# Editing a nanobody against human IgGFc-binding protein

The starting design was a nanobody modelled against a surface of strands and loops on human IgGFc-binding protein (FCGBP). All structures and outcomes here were computed, and reflect predicted interface quality with no experiment behind them.

Target sequence: AECQAWGDPHYVTLDGHRFNFQGTCEYLLSAPCHGPPLGAENFTVTVANEHRGSQAVSYTRSVTLQIYNHSLTLSARWPRKLQVDGVFVTLPFQLDSLLHAHLSGADVVVTTTSGLSLAFDGDSFVRLRVPAAYAGSLCGLCGNYNQDPADDLKAVGGKPAGWQVGGAQGCGECVSKPCPSPCT

Starting nanobody: QVQLVESGGALVQPGGSLRLSCAASGFTFSDYYMRWYRQAPGKEREWVAFIRSSGDYTKYEDSVKGRFTISRDDARNTVYLQMNSLKPEDTAVYYCAKDEWYTGEDHWGQGTQVTVSS

Predicted complex (target, then binder):
């Protein structure tokens, strides 16, 4: 299944739940809540969001995948580039037999042998694909991956800001007004 | 089987405009993101434009931003590239592609030639 964040930002969870959320902190996009399922690789995906002129909306500034004891970061501050453990690498990049990263259009695409895949377009569009082995085990803005969109924010009381994992004080609640673009 | 058929390429003078079309079949078009690429003689194929399946997000390579517009018509299974203010460096074969980002295996058409010269 695929989770997405795009625009200012709109989200679609792994279960197809659609919502908008304009926080400007660092948030959990997806991770196993209580460790991965037996035989599956542990991971954490976080996003850091920012304003870009208007205080009414935010955008995904960066996305970080932690997997295999490495940290891979994609950012709007350096489009079409990848940092691994804080160091820029040459694309295409290969980490043993574990993962591969390459350019595809505007995107940096990371694919892994665990079946997890991540893309960021260097601007605001994040795509995360999670294999079925993780079904029912996940937390974050991408939901719990149980094929029921209605419960994806239940763990945080319907408030996406409950998934904050970092950032300065005053970072974002979702704004009360609807997103100006069609999110339905 | 996936088919992508580009059309609309022509010879045009600098400053001119051209609209490319890509007719798609063999898949559920409305479910997929679409891209345009181009390949100039002696150069590697380069990405030009992207459109999300819902059409609510587009992105462009910097050299074409403000001049080119990608759009889609899901009722006709067609993606378009409107090219304005054409320059000689836009000369290339243009390809549309079905975005298969997580597999790494895009499907391509045969392309349509765009030539910009005086």
């Amino acid at each position: 299944a695929e989770c997405q964040a795009w625009g200012d930002p709109h989200y679609v969870t792994l279960d197809g739940h659609r919502f908008n959320f304009q926080g400007t902190c660092e948030y959990l996009l997806s991770a196993p809540c209580h460790g991965p399922p037996l035989g599956a690789e542990n991971f954490t995906v976080t996003v850091a969001n920012e304003h870009r002129g208007s205080q009414a909306v935010s955008y995904t500034r960066s996305v970080t995948l932690q997997i295999y004891n490495h940290s891979l970061t994609l950012s709007a501050r350096w489009p079409r580039k990848l940092q691994v453990d804080g160091v820029f690498v040459t694309l295409p990049f290969q980490l043993d037999s574990l993962l591969h990263a390459h350019l595809s259009g505007a995107d940096v695409v990371v694919t892994t042998t665990s079946g997890l895949s991540l893309a960021f377009d260097g601007d605001s569009f994040v795509r995360l694909r999670v294999p079925a082995a993780y079904a029912g085990s996940l937390c974050g803005l991408c939901g719990n991956y149980n094929q029921d969109p209605a419960d994806d924010l239940k763990a945080v009381g319907g408030k996406p800001a409950g998934w904050q994992v970092g950032g300065a004080q005053g970072c974002g609640e979702c704004v009360s007004k609807p997103c100006p673009s069609p999110c339905t | 089987q996936v088919q992508l058929v580009e059309s609309g390429g022509a010879l045009v003078q600098p400053g001119g405009s051209l609209r490319l079309s890509c007719a798609a079949s063999g898949f559920t078009f409305s479910d997929y993101y679409m891209r345009w690429y181009r390949q100039a003689p002696g150069k590697e194929r380069e990405w030009v434009a992207f459109i999300r399946s819902s059409g609510d997000y587009t992105k462009y390579e910097d050299s074409v931003k403000g001049r080119f517009t990608i759009s889609r018509d899901d009722a006709r299974n067609t993606v378009y590239l409107q090219m304005n203010s054409l320059k000689p460096e836009d000369t290339a074969v243009y390809y549309c592609a079905k975005d298969e980002w997580y597999t790494g295996e895009d499907h391509w058409g045969q392309g349509t030639q765009v030539t910009v010269s005086s």

Numbering runs sequentially along each chain, not by an antibody scheme, and residues belong to the nanobody unless marked as the target's. In CDR1, Y33 lay against target F125 and R127 and hydrogen-bonded to target E2 and Q4, while R35 paired with target D107. CDR2 gathered around target W6 and F125, and framework W47 covered target G105 and A106. In CDR3, D99 formed a salt bridge with target R127, and W101 spread across the neighbouring strands.

Round 1. D99E, in CDR3, underperformed the starting design in silico. Aspartate had paired with target R127, and glutamate offered the same charge one methylene farther out. The variant could not be placed reliably on the target, so a mismatch of reach in this setting is only an inference.

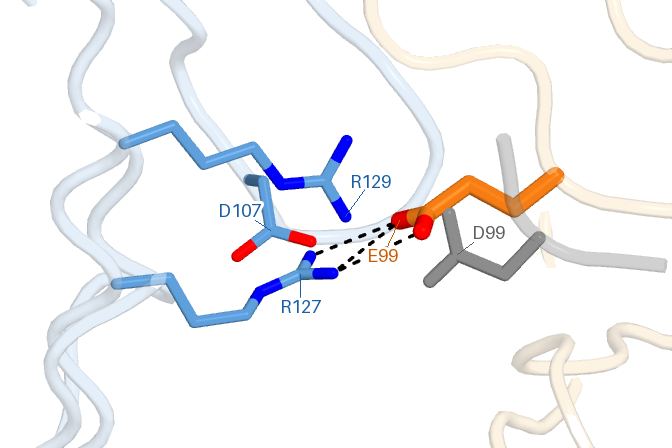
D99E beside target D107, R127 and R129, with the old side chain gray, the new one orange and target residues blue. Each close-up shows one of several predicted models, with close polar atoms joined by dashes; the discussion ignores those that don't recur across predictions.

Round 2. R52M in CDR2, with T103G and G104Y in CDR3, was predicted to be deleterious. R52 had hydrogen-bonded to target Q4 and leaned on target W6 and F125, whereas neither CDR3 position had a stable contact. No dependable complex emerged, and the edits' effects could not be separated.

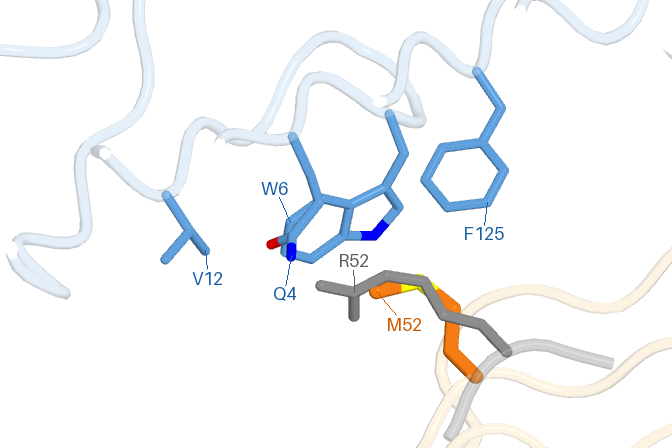
R52M with target Q4, W6, V12 and F125.

Round 3. R52M and D56E, both in CDR2, outperformed the starting design in silico and became the parent, the design on which further edits were made. M52 gave up the hydrogen bond but lay against target Q4, W6 and F125, and removed a positive charge near target R18. E56 stayed against target W6, exchanging a hydrogen bond to it for a salt bridge with target R18. Both edits plausibly suited an aromatic patch with a positive rim.

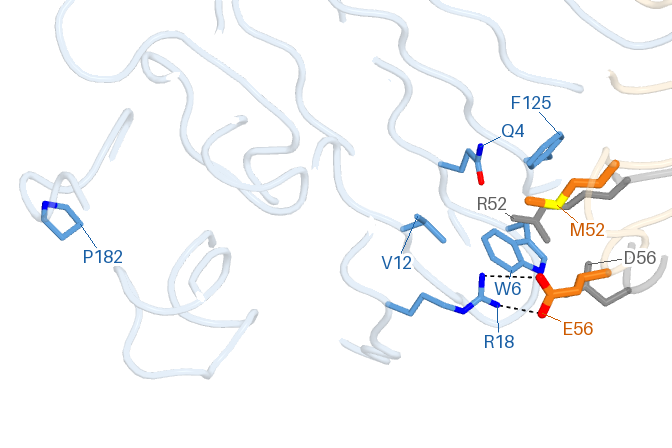
R52M and D56E with target Q4, W6, R18 and F125.

Round 4. F50Q, in CDR2, was predicted to be neutral and was not kept. The ring's contacts with target F125 and R127 gave way to hydrogen bonds with target D107 and the backbone of target A106. Elsewhere, Y33 lost its bonds to target E2 and Q4, while framework Y37 gained one to the target G105 backbone and the E100 backbone gained one to target H102. Gains and losses apparently cancelled.

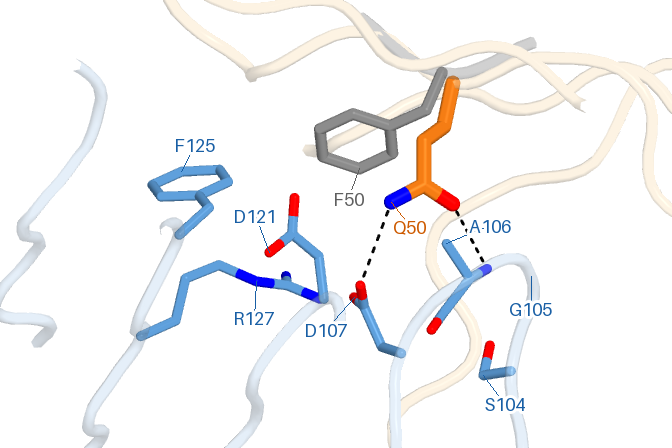
F50Q with target A106, D107, F125 and R127.

Round 5. M52N and S53P in CDR2, together with D99E, underperformed the parent by a wide margin in silico. N52 only grazed target Q4, abandoning target W6 and F125, and position 53 had no lasting contact as either residue. E99 bridged target R127 and R129 but sat near the like charge of target D107, and W101 and Y102 lost some packing. Uncovering the aromatic patch may have mattered, as may proline's constraint on the loop.

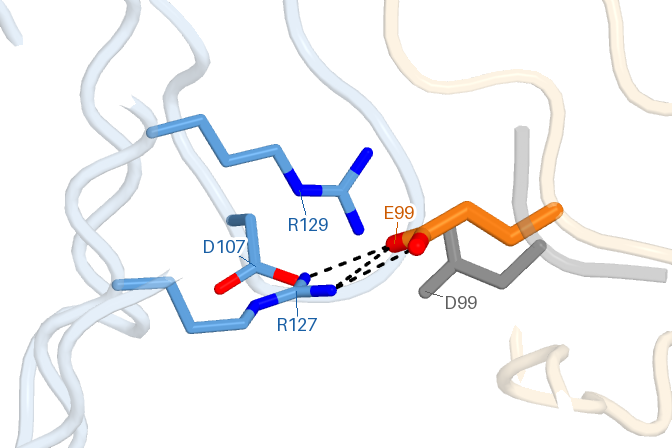
D99E with target D107, R127 and R129.

Round 6. The combination of F50S, T103E and G104N was predicted to be deleterious. S50 no longer reached target F125 or R127. Of the two previously unengaged CDR3 positions, E103 hydrogen-bonded to target H100 and rested on target H102, while N104 stayed free. Y33 again lost its hydrogen bonds as Y37 gained one, and the new contacts evidently did not cover the cost.

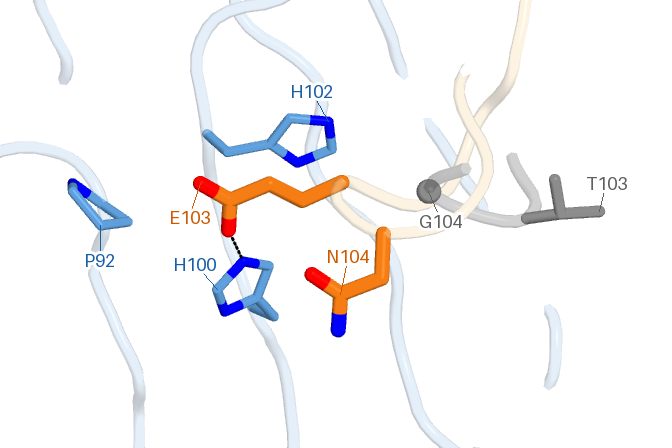
T103E and G104N near target P92, H100 and H102, with the old binder overlaid on the new pose.

Round 7. In CDR1, Y32E with Y33F was predicted to be strongly deleterious. Position 32 had no stable contact before or after. F33 kept its ring on target F125 and R127 but lacked the hydroxyl that had bonded to target E2 and Q4, and F50, M52 and W101 each lost some packing. Those hydrogen bonds may have mattered in this parent, though an indirect effect of Y32E was also possible.

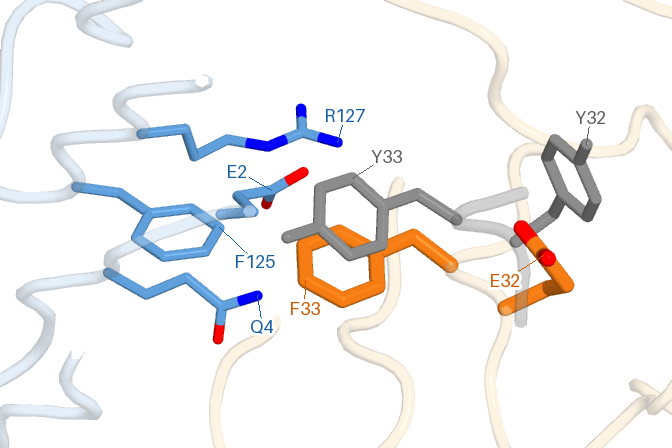
Y32E and Y33F with target E2, Q4, F125 and R127.

Round 8. Y102Q, in CDR3, underperformed in silico. Tyrosine had rested on target R129; glutamine instead lay on target T111 and S117, hydrogen-bonding to the latter and, through its backbone, to target H102. Next door, W101 lost contact with target E2 and L128. The added polar bonds seemed a poor exchange for aromatic packing.

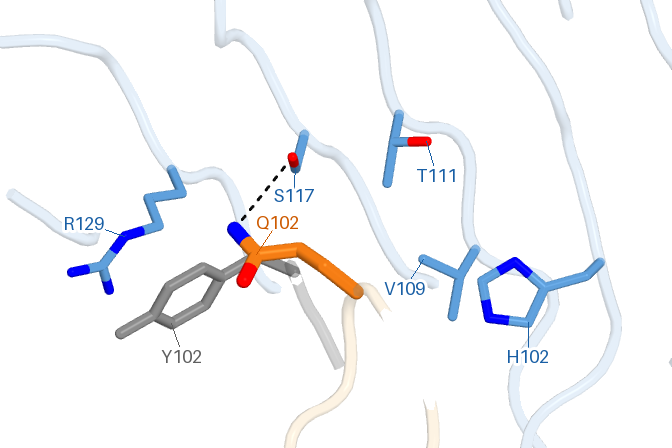
Y102Q with target H102, T111, S117 and R129.

Round 9. F50S, E56D and D99E together slightly outperformed the parent in silico and were carried forward. S50 left target F125 and R127 and just brushed target G105, while D56 lost the bridge to target R18 and most contact with target W6. E99 kept the bridge to target R127, despite nearby target D107. As in round 4, Y33 released target E2 and Q4 while Y37 and E100 gained hydrogen bonds. Removing the F50 ring may have reseated the nanobody so that glutamate fitted at 99, but no edit could be credited alone.

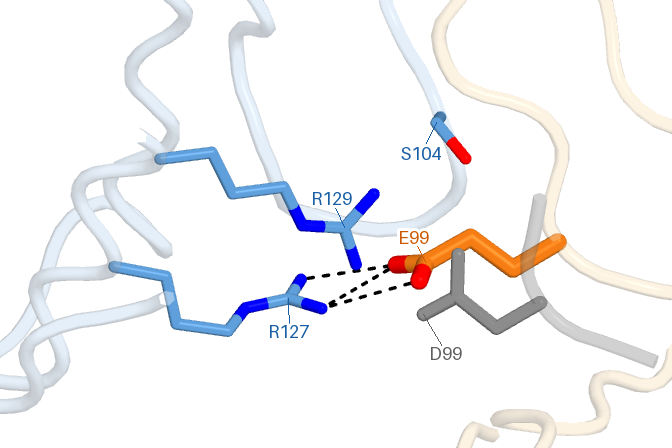
D99E with target S104, R127 and R129.

Round 10. E99N was predicted to be strongly deleterious. Shorter and uncharged, asparagine could not form the salt bridge to target R127, and the variant had no trustworthy binding orientation. That suggested the bridge was worth more than any relief from repulsion by target D107.

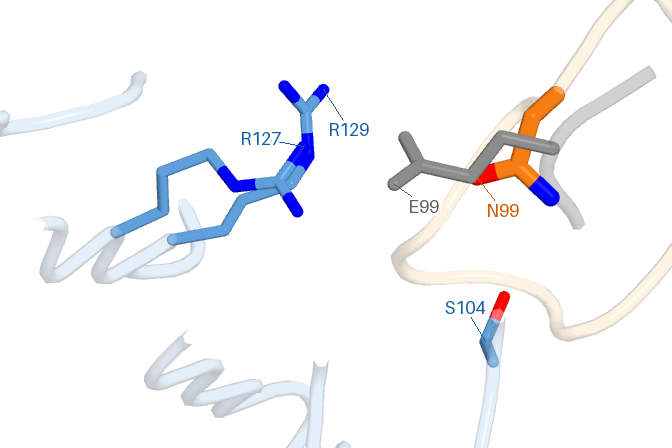
E99N with target S104, R127 and R129.

Round 11. Y33F with D56E was predicted to be beneficial, giving a new parent. F33 retained the contacts with target F125 and R127, and both E56 and M52 settled against target W6. Unlike in round 7, the tyrosine had already lost its hydrogen bonds to the target, so its hydroxyl was probably dispensable. Better coverage of target W6 may have supplied the gain, although the edits were not tested separately.

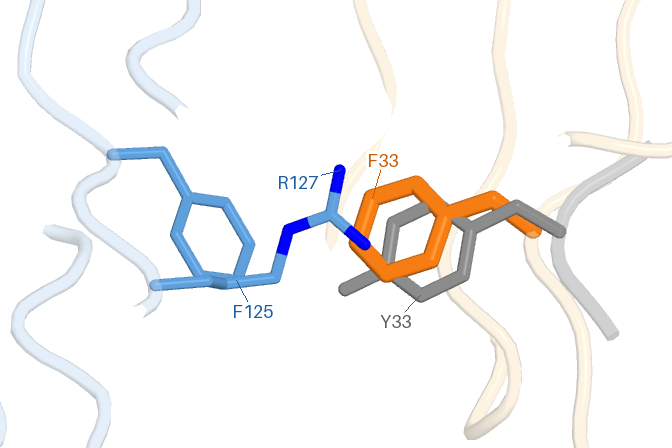
Y33F with target F125 and R127.

Round 12. Pairing S50T in CDR2 with E105Y in CDR3 underperformed in silico. Neither residue at 50 held a stable contact, and either residue at 105 only skimmed target H102. E56 came off target W6, although E99 also moved clear of target D107. Contacts at the edited sites did not explain the result.

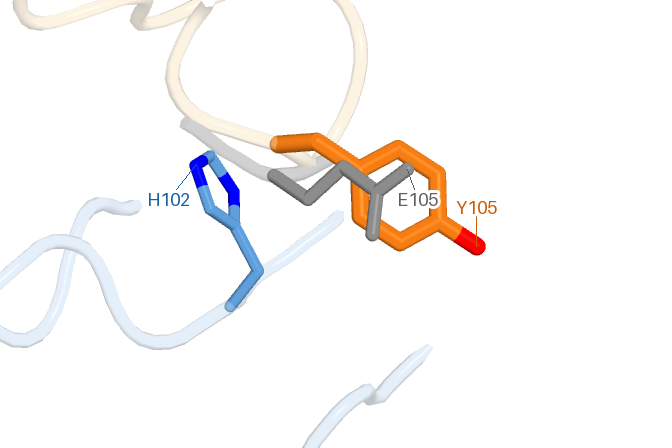
E105Y with target H102.

Round 13. T103E, in CDR3, was predicted to be neutral, and the parent stood. Neither side chain engaged the target, so the histidine contacts of round 6 did not recur. M52 lost contact with target W6 at no evident cost.

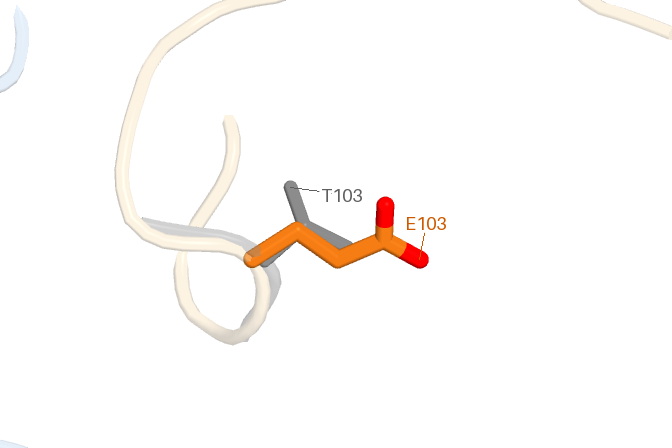
T103E, with no target residue near enough to draw.

Round 14. F33Y, S50T and E100D, one edit in each CDR, slightly underperformed the parent in silico. The restored hydroxyl found no target partner, and T50 remained unengaged. D100 lost the backbone hydrogen bond to target H102, while M52 and D106 lost packing against target W6 and S104, respectively. A bridge from E56 to target R18 and a bond from the W101 backbone to target T111 may have partly compensated.

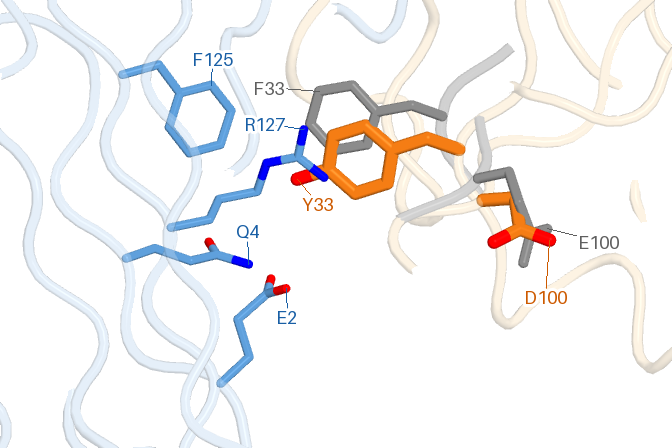
F33Y and E100D, shown with target E2, Q4, F125 and R127.

The best design came from round 11. It carried Y33F, F50S, R52M, D56E and D99E, had a confidently predicted interface, and far outperformed the start in silico.

Final nanobody: QVQLVESGGALVQPGGSLRLSCAASGFTFSDYFMRWYRQAPGKEREWVASIMSSGEYTKYEDSVKGRFTISRDDARNTVYLQMNSLKPEDTAVYYCAKEEWYTGEDHWGQGTQVTVSS

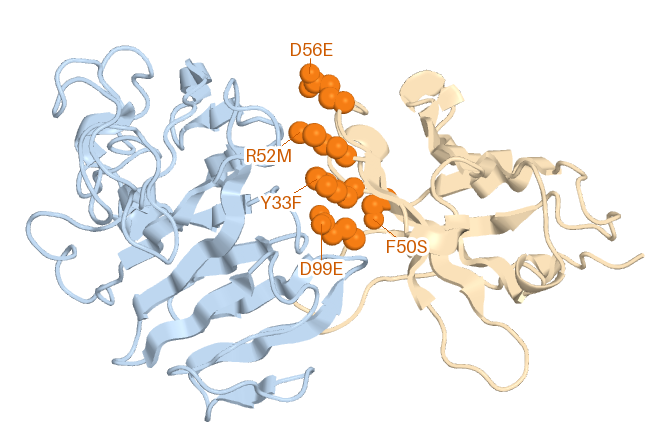
The whole final complex, with the target pale blue, the nanobody pale orange and side chains that differ from the start as orange spheres.

For this target, the predictions favored an acid at 99 facing target R127, an aromatic ring at 33 on target F125 and R127, and methionine at 52 with glutamate at 56 around target W6. Tyrosine was preferred to glutamine at 102. Several unedited residues also carried the modelled interface: W101 across the strands, R35 and K59 paired with target D107 and D123, Y57 on target D121 and F125, and Y37, W47 and D106 along target S104 to A106.

Some preferences depended on context, since glutamate at 99 and phenylalanine at 33 were favored only alongside serine at 50. The predictions argued against a neutral amide at 99 and, less directly, against a short polar residue at 52 or removing the hydroxyl at 33 while it still had partners. They did not favor extra hydrogen bonds alone as a replacement for aromatic packing.